Nanobody design against a rhodanese domain-containing protein

The target is a rhodanese domain-containing protein from Cyanobacteriota, or possibly one domain of it: MIIIPEPLKSQSRVFDLKKRLDWGEPAFTLIDVRSREAFNSSHITGAVSLVLAELVERALFNLELVRDIYVYGSNDEETATAVDLLIKAGYQNVAVLLGGLAAWKGAGFPIEGNSTVVA

The starting nanobody, numbered sequentially along its chain, is: QVQLVESGGGSVQAGGSLRLSCAASGSGISIYVAGWYRQAPGKQRELVAAIHSSGNTNYADFVKGRFTISRDNAKNTVYLQMNSLKPEDTAVYYCLAIILFPDSGGSKYPYWGQGTQVTVSS

Modelled complex:
Amino acid sequence: MIIIPEPLKSQSRVFDLKKRLDWGEPAFTLIDVRSREAFNSSHITGAVSLVLAELVERALFNLELVRDIYVYGSNDEETATAVDLLIKAGYQNVAVLLGGLAAWKGAGFPIEGNSTVVA
Amino acid sequence: QVQLVESGGGSVQAGGSLRLSCAASGSGISIYVAGWYRQAPGKQRELVAAIHSSGNTNYADFVKGRFTISRDNAKNTVYLQMNSLKPEDTAVYYCLAIILFPDSGGSKYPYWGQGTQVTVSS
Repeated sequence: MIIIPEPLKSQSRVFDLKKRLDWGEPAFTLIDVRSREAFNSSHITGAVSLVLAELVERALFNLELVRDIYVYGSNDEETATAVDLLIKAGYQNVAVLLGGLAAWKGAGFPIEGNSTVVA
Repeated sequence: QVQLVESGGGSVQAGGSLRLSCAASGSGISIYVAGWYRQAPGKQRELVAAIHSSGNTNYADFVKGRFTISRDNAKNTVYLQMNSLKPEDTAVYYCLAIILFPDSGGSKYPYWGQGTQVTVSS
């Protein structure tokens, strides 16, 4: 029996995302809306850097509206702002990654960046 | 308050042409990025074409060579010239614009028009 990951939840835990990464499908995009400097220092494995100020314009040119998208920022407020902008732009499957990078590190999950310090 | 007003939709026979317009109304604003999307009955909304303030454009594979997106910054208006229309182009066409608010620190926000019907009969 093939185990299919649960549908995208608008509030997703880091464990939900890790499960999808471990399966290697289906297609999704993980967006880090923090500053480029913060991203370069450390970020969740497989995240793409789309800083908040460029988020919607870059998404419109690169991501179809039906794409599954996970978002994390520096804090829950920044993440919520980013998600709201994407929803207003018509993205249908957008989730907050609860706790962002900090929760990901706390779970011991892999990170990338110039400072690959384990939480 | 920003409003996007689409116009130019209608019915044509296959091989015909239509020109869609999307005008942004509001004081002290400009279009930063705009796009045309379409949604046929029972289908998901999909990108047709987008244009950046730099003039850079992006077209969906299914419309390349037939449609041209353009903008008139003085009128805060975006156009979609649709040529060689096919029955599969039948859909509601929506304008999306990312509006730049210079007087609010350069904030950018997306807005949708209400859509205009395009019907292409064989």

Every structure and binding effect here is predicted; none is measured.

What verdict would you give changing the binder's asparagine 56 to serine and isoleucine 98 to serine, with the starting design as the reference? Strongly unfavourable; predicted binding drops sharply. Asn56 in CDR2 only grazes the target's Phe61, but Ile98 in CDR3 rests against Val56, Glu57 and Leu60 on a target helix. The variant cannot be placed reliably. Losing that hydrophobic side chain may be responsible, though neither substitution is tested alone.

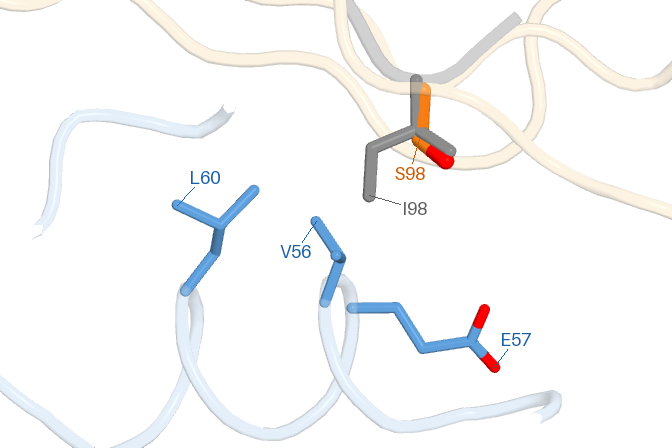
Isoleucine 98 to serine beside target Val56, Glu57 and Leu60, with the old side chain gray, the new one orange and target residues blue. In every panel, a dashed line is a polar contact in that particular model; the text follows the consensus of the predictions, so the two can differ.

Suppose someone claims that changing proline 110 to leucine in CDR3 leaves binding about the same. True or false? False; the variant is predicted to bind far worse. Leucine meets the target's Lys88 and Ala89 just as proline does, but the binder's Tyr109 loses target Leu85. Proline's rigid ring may hold its neighbour in position.

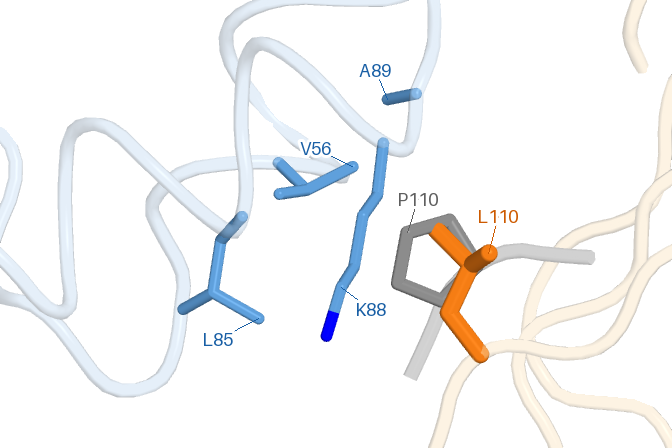
Proline 110 to leucine, with target Val56, Leu85, Lys88 and Ala89.

How would you describe the impact of isoleucine 98 to aspartate? Very negative, the predictions say. No dependable binding arrangement emerges. A carboxylate in isoleucine's place would face the target's hydrophobic Val56 and Leu60 and its negatively charged Glu57, probably a poor match on both counts.

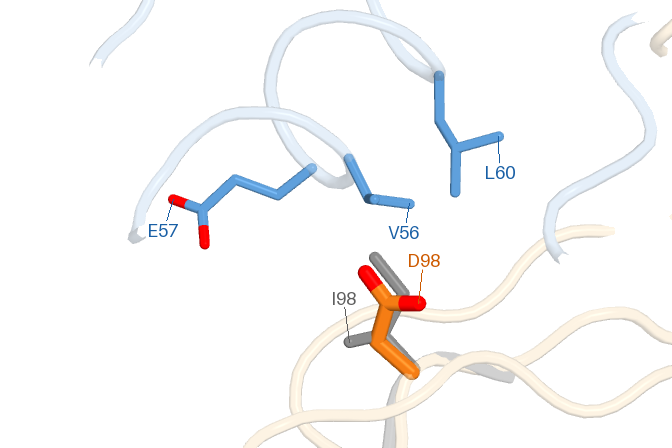
Isoleucine 98 to aspartate, overlaid on the reference pose, with target Val56, Glu57 and Leu60.

How would you judge leucine 96 to lysine? Unfavourably; computed binding falls a long way. Leu96 in CDR3 lies against the target's Leu60, while the variant's position is uncertain. Burying a charge between hydrophobic surfaces is a likely cost.

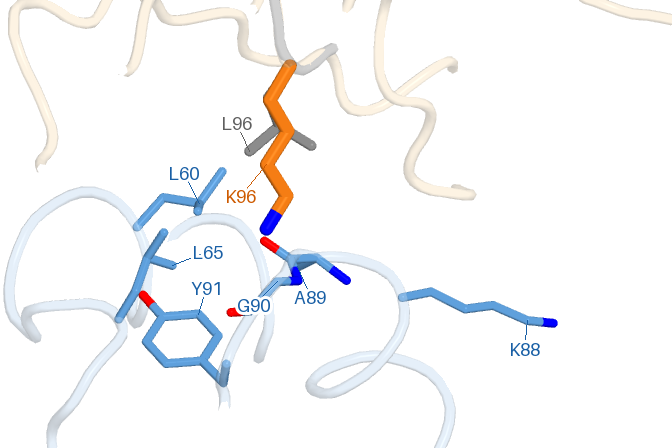
Leucine 96 to lysine, overlaid on the reference pose, with target Leu60, Leu65 and Lys88 through Tyr91.

Is it true that a variant with isoleucine 98 to tryptophan and proline 110 to glutamate binds about as well as the reference? No; its predicted binding is much weaker. The reference's contacts with both target helices give way to an unresolved placement. Tryptophan may be too bulky beside the target's Val56 and Leu60, and glutamate lacks proline's rigidity, but their effects cannot be separated.

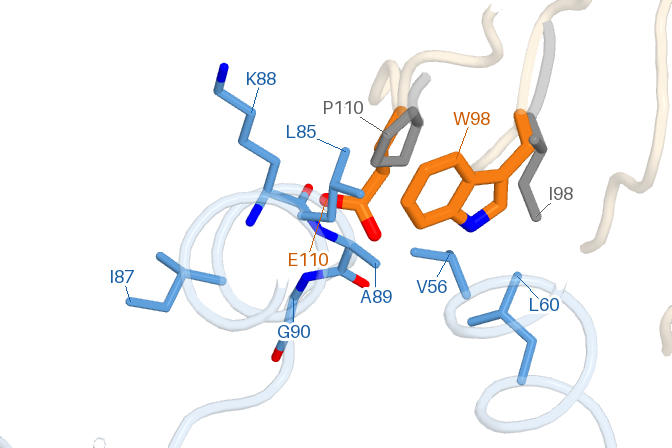
Isoleucine 98 to tryptophan and proline 110 to glutamate, overlaid on the reference pose, with target Val56, Leu60, Leu85 and Ile87 through Gly90.

What impact would you expect from asparagine 56 to tyrosine together with asparagine 58 to glutamine, both in CDR2? Negligible, most likely. Tyrosine makes fuller contact with the target's Phe61, and glutamine preserves Asn58's contact with that residue, including the hydrogen bond to its backbone. However, the binder's His52 loses Phe61, and its Tyr32 loses a hydrogen bond to target Glu57. Gains and losses may cancel, and the reference stays.

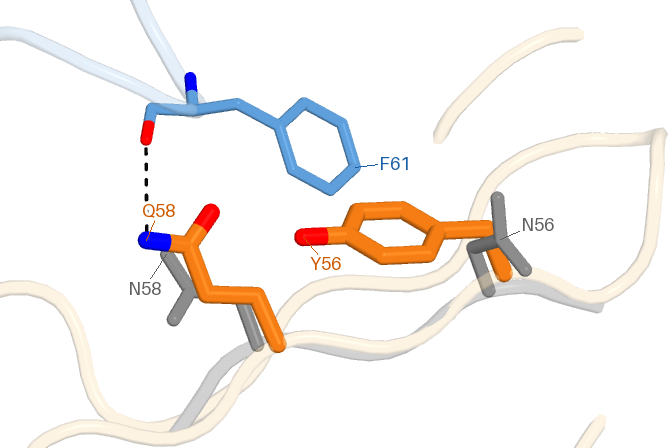
Asparagine 56 to tyrosine and asparagine 58 to glutamine, with target Phe61.

What is your verdict on tyrosine 32 to asparagine in CDR1? Favourable; predicted binding goes up, and this variant becomes the reference. Tyr32 lies against the target's Glu57 and hydrogen-bonds to it, whereas asparagine scarcely reaches it. The binder's Ile98 also loses Glu57, but Val33 now touches it and His52 gains a hydrogen bond to it. Removing the large ring perhaps lets the glutamate settle among better partners.

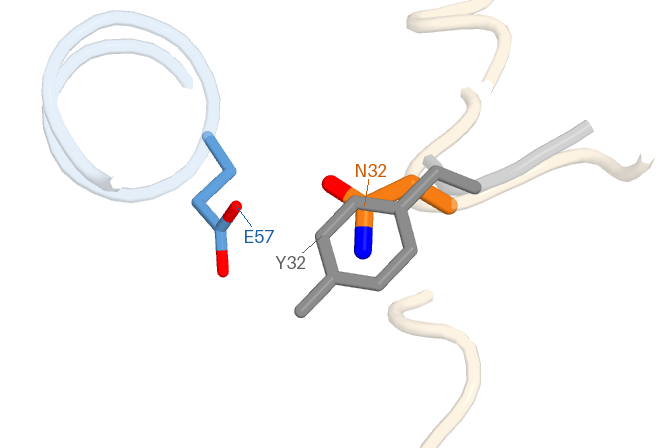
Tyrosine 32 to asparagine, with target Glu57.

True or false: a variant with isoleucine 98 to arginine roughly matches this new reference? False; it is predicted to bind far worse. Isoleucine covers the target's Val56 and Leu60, and with arginine no trustworthy complex is found. Although target Glu57 offers an opposite charge nearby, the failure of both aspartate and arginine suggests that hydrophobic fit matters more here.

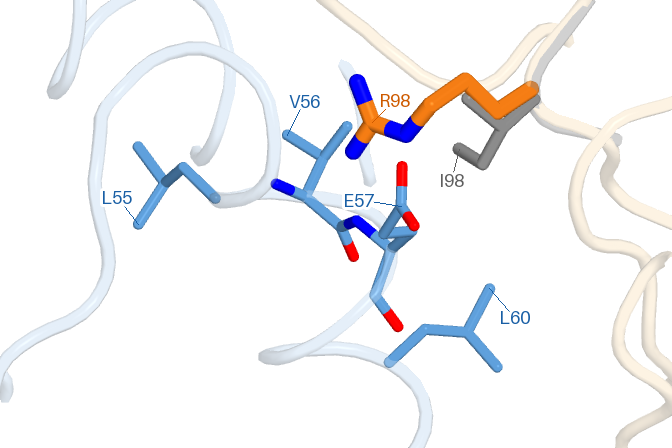
Isoleucine 98 to arginine, overlaid on the reference pose, with target Leu55, Val56, Glu57 and Leu60.

How would you describe the effect of histidine 52 to asparagine in CDR2 with lysine 108 to asparagine in CDR3? Negative, according to the predictions. Asn52 keeps histidine's hydrogen bond to the target's Glu57 and adds contact with Phe61. Asn108 merely brushes target Ala53 and Leu85, giving up lysine's salt bridge to Glu57 and hydrogen bond to the Ala53 backbone. That loss is the likelier cause, though the pairing leaves it unproven.

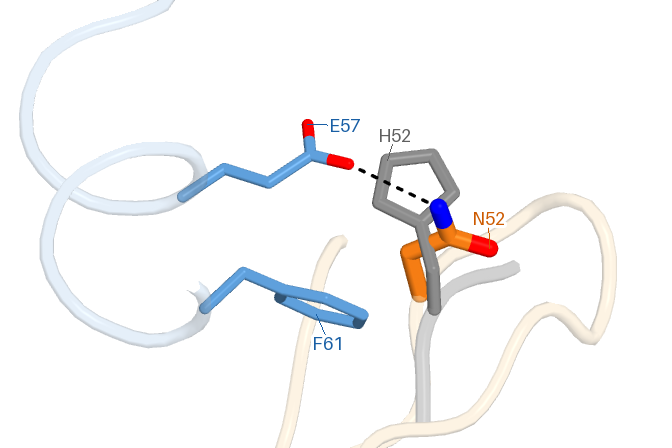
Histidine 52 to asparagine, with target Glu57 and Phe61.

What verdict goes to tyrosine 109 to arginine with proline 110 to aspartate? Strongly unfavourable; modelled binding goes far down. In the reference these CDR3 residues cover Leu85, Lys88 and Ala89 on the target's second contacted helix, but the variant has no convincing placement. Trading both rings for charged side chains plausibly spoils a largely nonpolar fit.

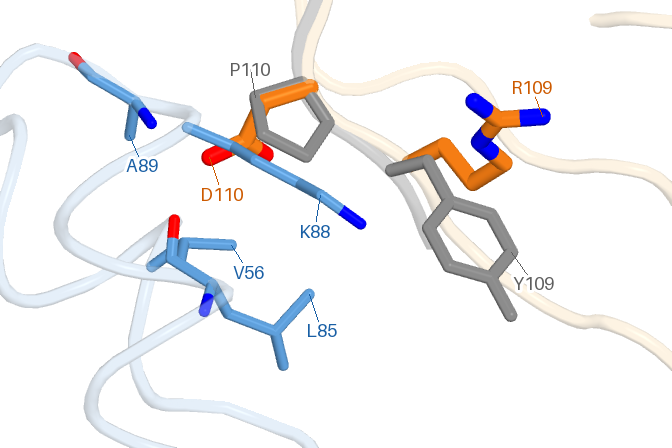
Tyrosine 109 to arginine and proline 110 to aspartate, overlaid on the reference pose, with target Val56, Leu85, Lys88 and Ala89.

Would you accept that lysine 108 to tryptophan makes little difference? You should not; predicted binding is far worse. Tryptophan only skims the target's Ala53, losing both the backbone hydrogen bond there and the salt bridge to Glu57. The binder's framework Arg45 also loses target Leu65. Together with the asparagine variant, this suggests that position 108 benefits from a long, positive side chain.

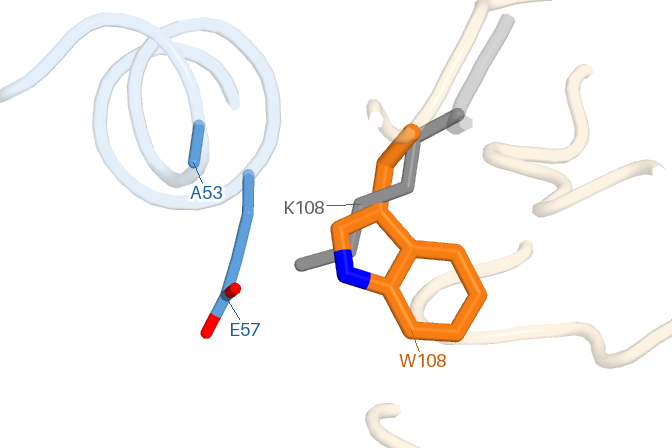
Lysine 108 to tryptophan, with target Ala53 and Glu57.

What impact does valine 33 to arginine have in CDR1? A very negative one, the predictions indicate. Valine nestles against the target's Glu57, Leu60 and Phe61; arginine keeps only Leu60, adding a hydrogen bond to its backbone. The binder's Asn32 and Ile98 gain Glu57, and Pro110 gains target Val56. Yet its Ala50 loses Phe61, Asn58 loses its hydrogen bond there, and Arg45 loses target Leu65. The long side chain seems to disturb the fit around Phe61.

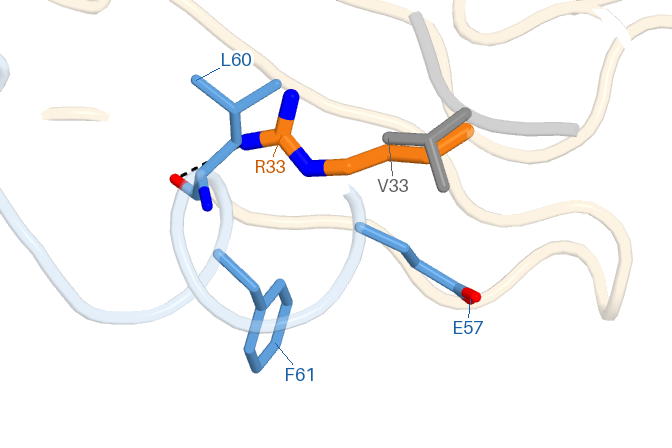
Valine 33 to arginine, with target Glu57, Leu60 and Phe61.

How would you rule on the binder's threonine 57 to valine in CDR2? Neutral; predicted binding is flat, and the reference stays. Both similarly sized residues have only marginal contact with the target's Phe61, so the hydroxyl group probably contributes little.

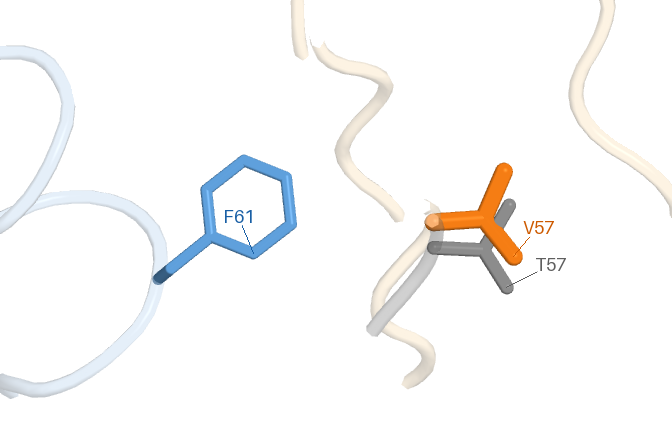
Threonine 57 to valine, with target Phe61.

Is it true that histidine 52 to leucine with tyrosine 109 to leucine leaves binding about equal? No; the variant is expected to bind far worse. Leu52 touches the target's Phe61 but cannot supply histidine's hydrogen bond to Glu57. Leu109 hardly reaches target Leu85, which tyrosine contacts well. Either loss, or both, could explain the drop.

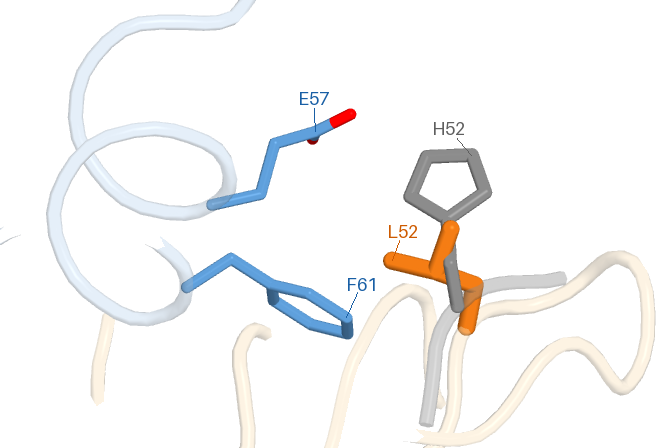
Histidine 52 to leucine, with target Glu57 and Phe61.

How would you describe the impact of asparagine 32 to histidine with leucine 96 to lysine? Very negative, in the predictions. Asn32 has little contact with the target's Glu57 to lose, whereas Leu96 sits against Leu60. The variant cannot be positioned with confidence. Lys96 alone had that effect earlier, so we learn little about histidine.

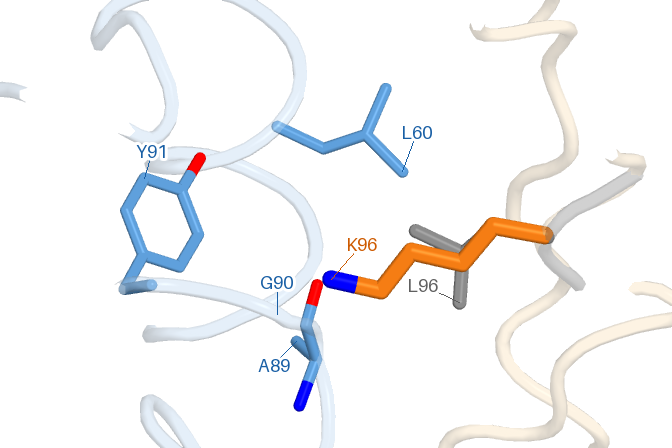
Leucine 96 to lysine, overlaid on the reference pose, with target Leu60, Ala89, Gly90 and Tyr91.

What verdict would you give threonine 57 to isoleucine with isoleucine 98 to leucine? Favourable; computed binding goes up, and both substitutions enter the reference. Position 57 remains at the fringe of the target's Phe61. Leu98 touches target Val56 and Glu57, where isoleucine touched Val56 and Leu60, and the binder's Asn32 closes in on Glu57. Leucine keeps the size and hydrophobicity with different branching, which may fit better, but neither substitution is isolated.

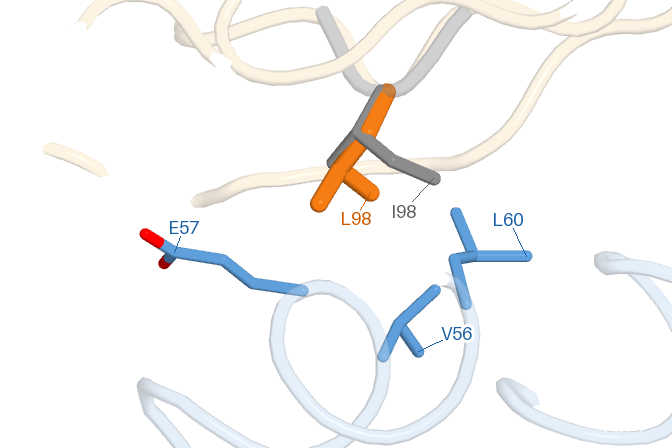
Isoleucine 98 to leucine, with target Val56, Glu57 and Leu60.

True or false: a variant with isoleucine 51 to aspartate and asparagine 58 to methionine, both in CDR2, binds about like the reference? False; it is predicted to bind worse. Position 51 loses its faint contact with the target's Phe61. Methionine still touches Phe61 but lacks asparagine's hydrogen bond to its backbone. The binder's Asn56 gains Phe61, while Val33 loses it, Asn32 loses target Glu57 and Gln44 loses target Val66. The missing bond may matter, as may a new charge at a normally inward-facing position.

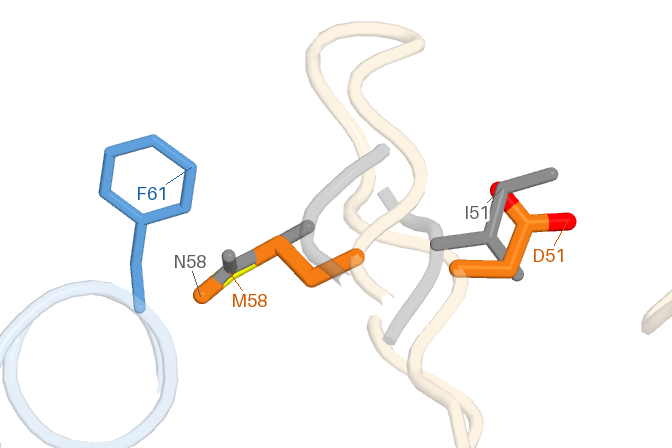
Isoleucine 51 to aspartate and asparagine 58 to methionine, with target Phe61.

What effect would you expect from leucine 98 to histidine with proline 110 to methionine? A very negative one is predicted. Leu98 meets the target's Val56 and Glu57, and Pro110 its Lys88 and Ala89, but the variant's arrangement is unclear. A polar ring at 98 and lost rigidity at 110 could each contribute.

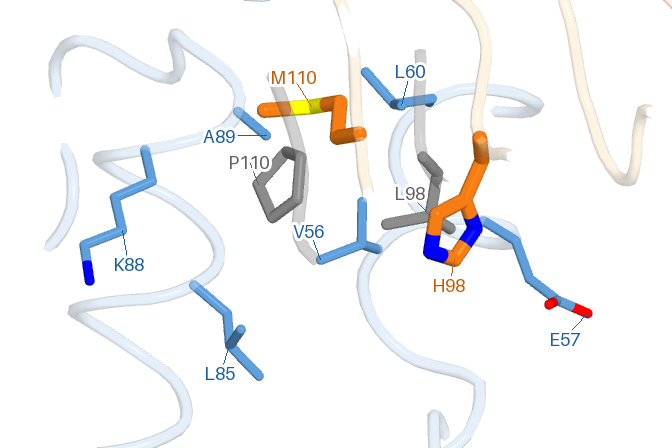
Leucine 98 to histidine and proline 110 to methionine, with target Val56, Glu57, Leu60, Leu85, Lys88 and Ala89.

The best design overall carries tyrosine 32 to asparagine, threonine 57 to isoleucine and isoleucine 98 to leucine. It has a confidently modelled interface and is predicted to bind far better than the start.

Its sequence is: QVQLVESGGGSVQAGGSLRLSCAASGSGISINVAGWYRQAPGKQRELVAAIHSSGNINYADFVKGRFTISRDNAKNTVYLQMNSLKPEDTAVYYCLALILFPDSGGSKYPYWGQGTQVTVSS

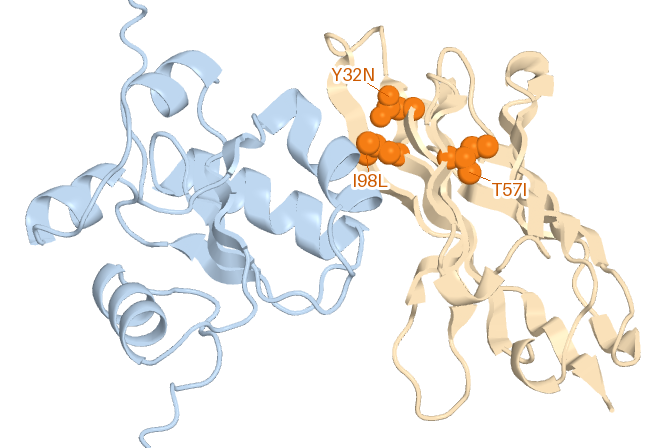
The whole final complex, with the target pale blue, the binder pale orange and side chains that differ from the start as orange spheres.

So what does this target want? Along its helical Val56, Leu60 and Phe61, the predictions favor compact hydrophobic side chains: the binder's Val33, Leu96 and Leu98, with Ala50 also against Phe61. Around the target's Glu57, they favor the binder's Lys108 for a salt bridge, a hydrogen-bond donor such as His52, and asparagine over tyrosine at 32. An amide at binder position 58 suits the Phe61 backbone, while position 57 appears tolerant.

On the target's other helix, the predictions favor keeping the binder's Tyr109 against Leu85 and Lys88, with a hydrogen bond to the latter, and Pro110 against Lys88 and Ala89. Framework residues, never varied here, complete the interface: Trp112 hydrogen-bonds to the target's Lys88 backbone and touches Ala89 and Gly90, while Tyr37, Gln44 and Arg45 meet the target loop at Leu65 and Val66. For predicted binding, avoid charges at binder positions 33, 96 and 98, replacing Pro110, and giving up the polar bonds to the target's Glu57 and Phe61 without replacements.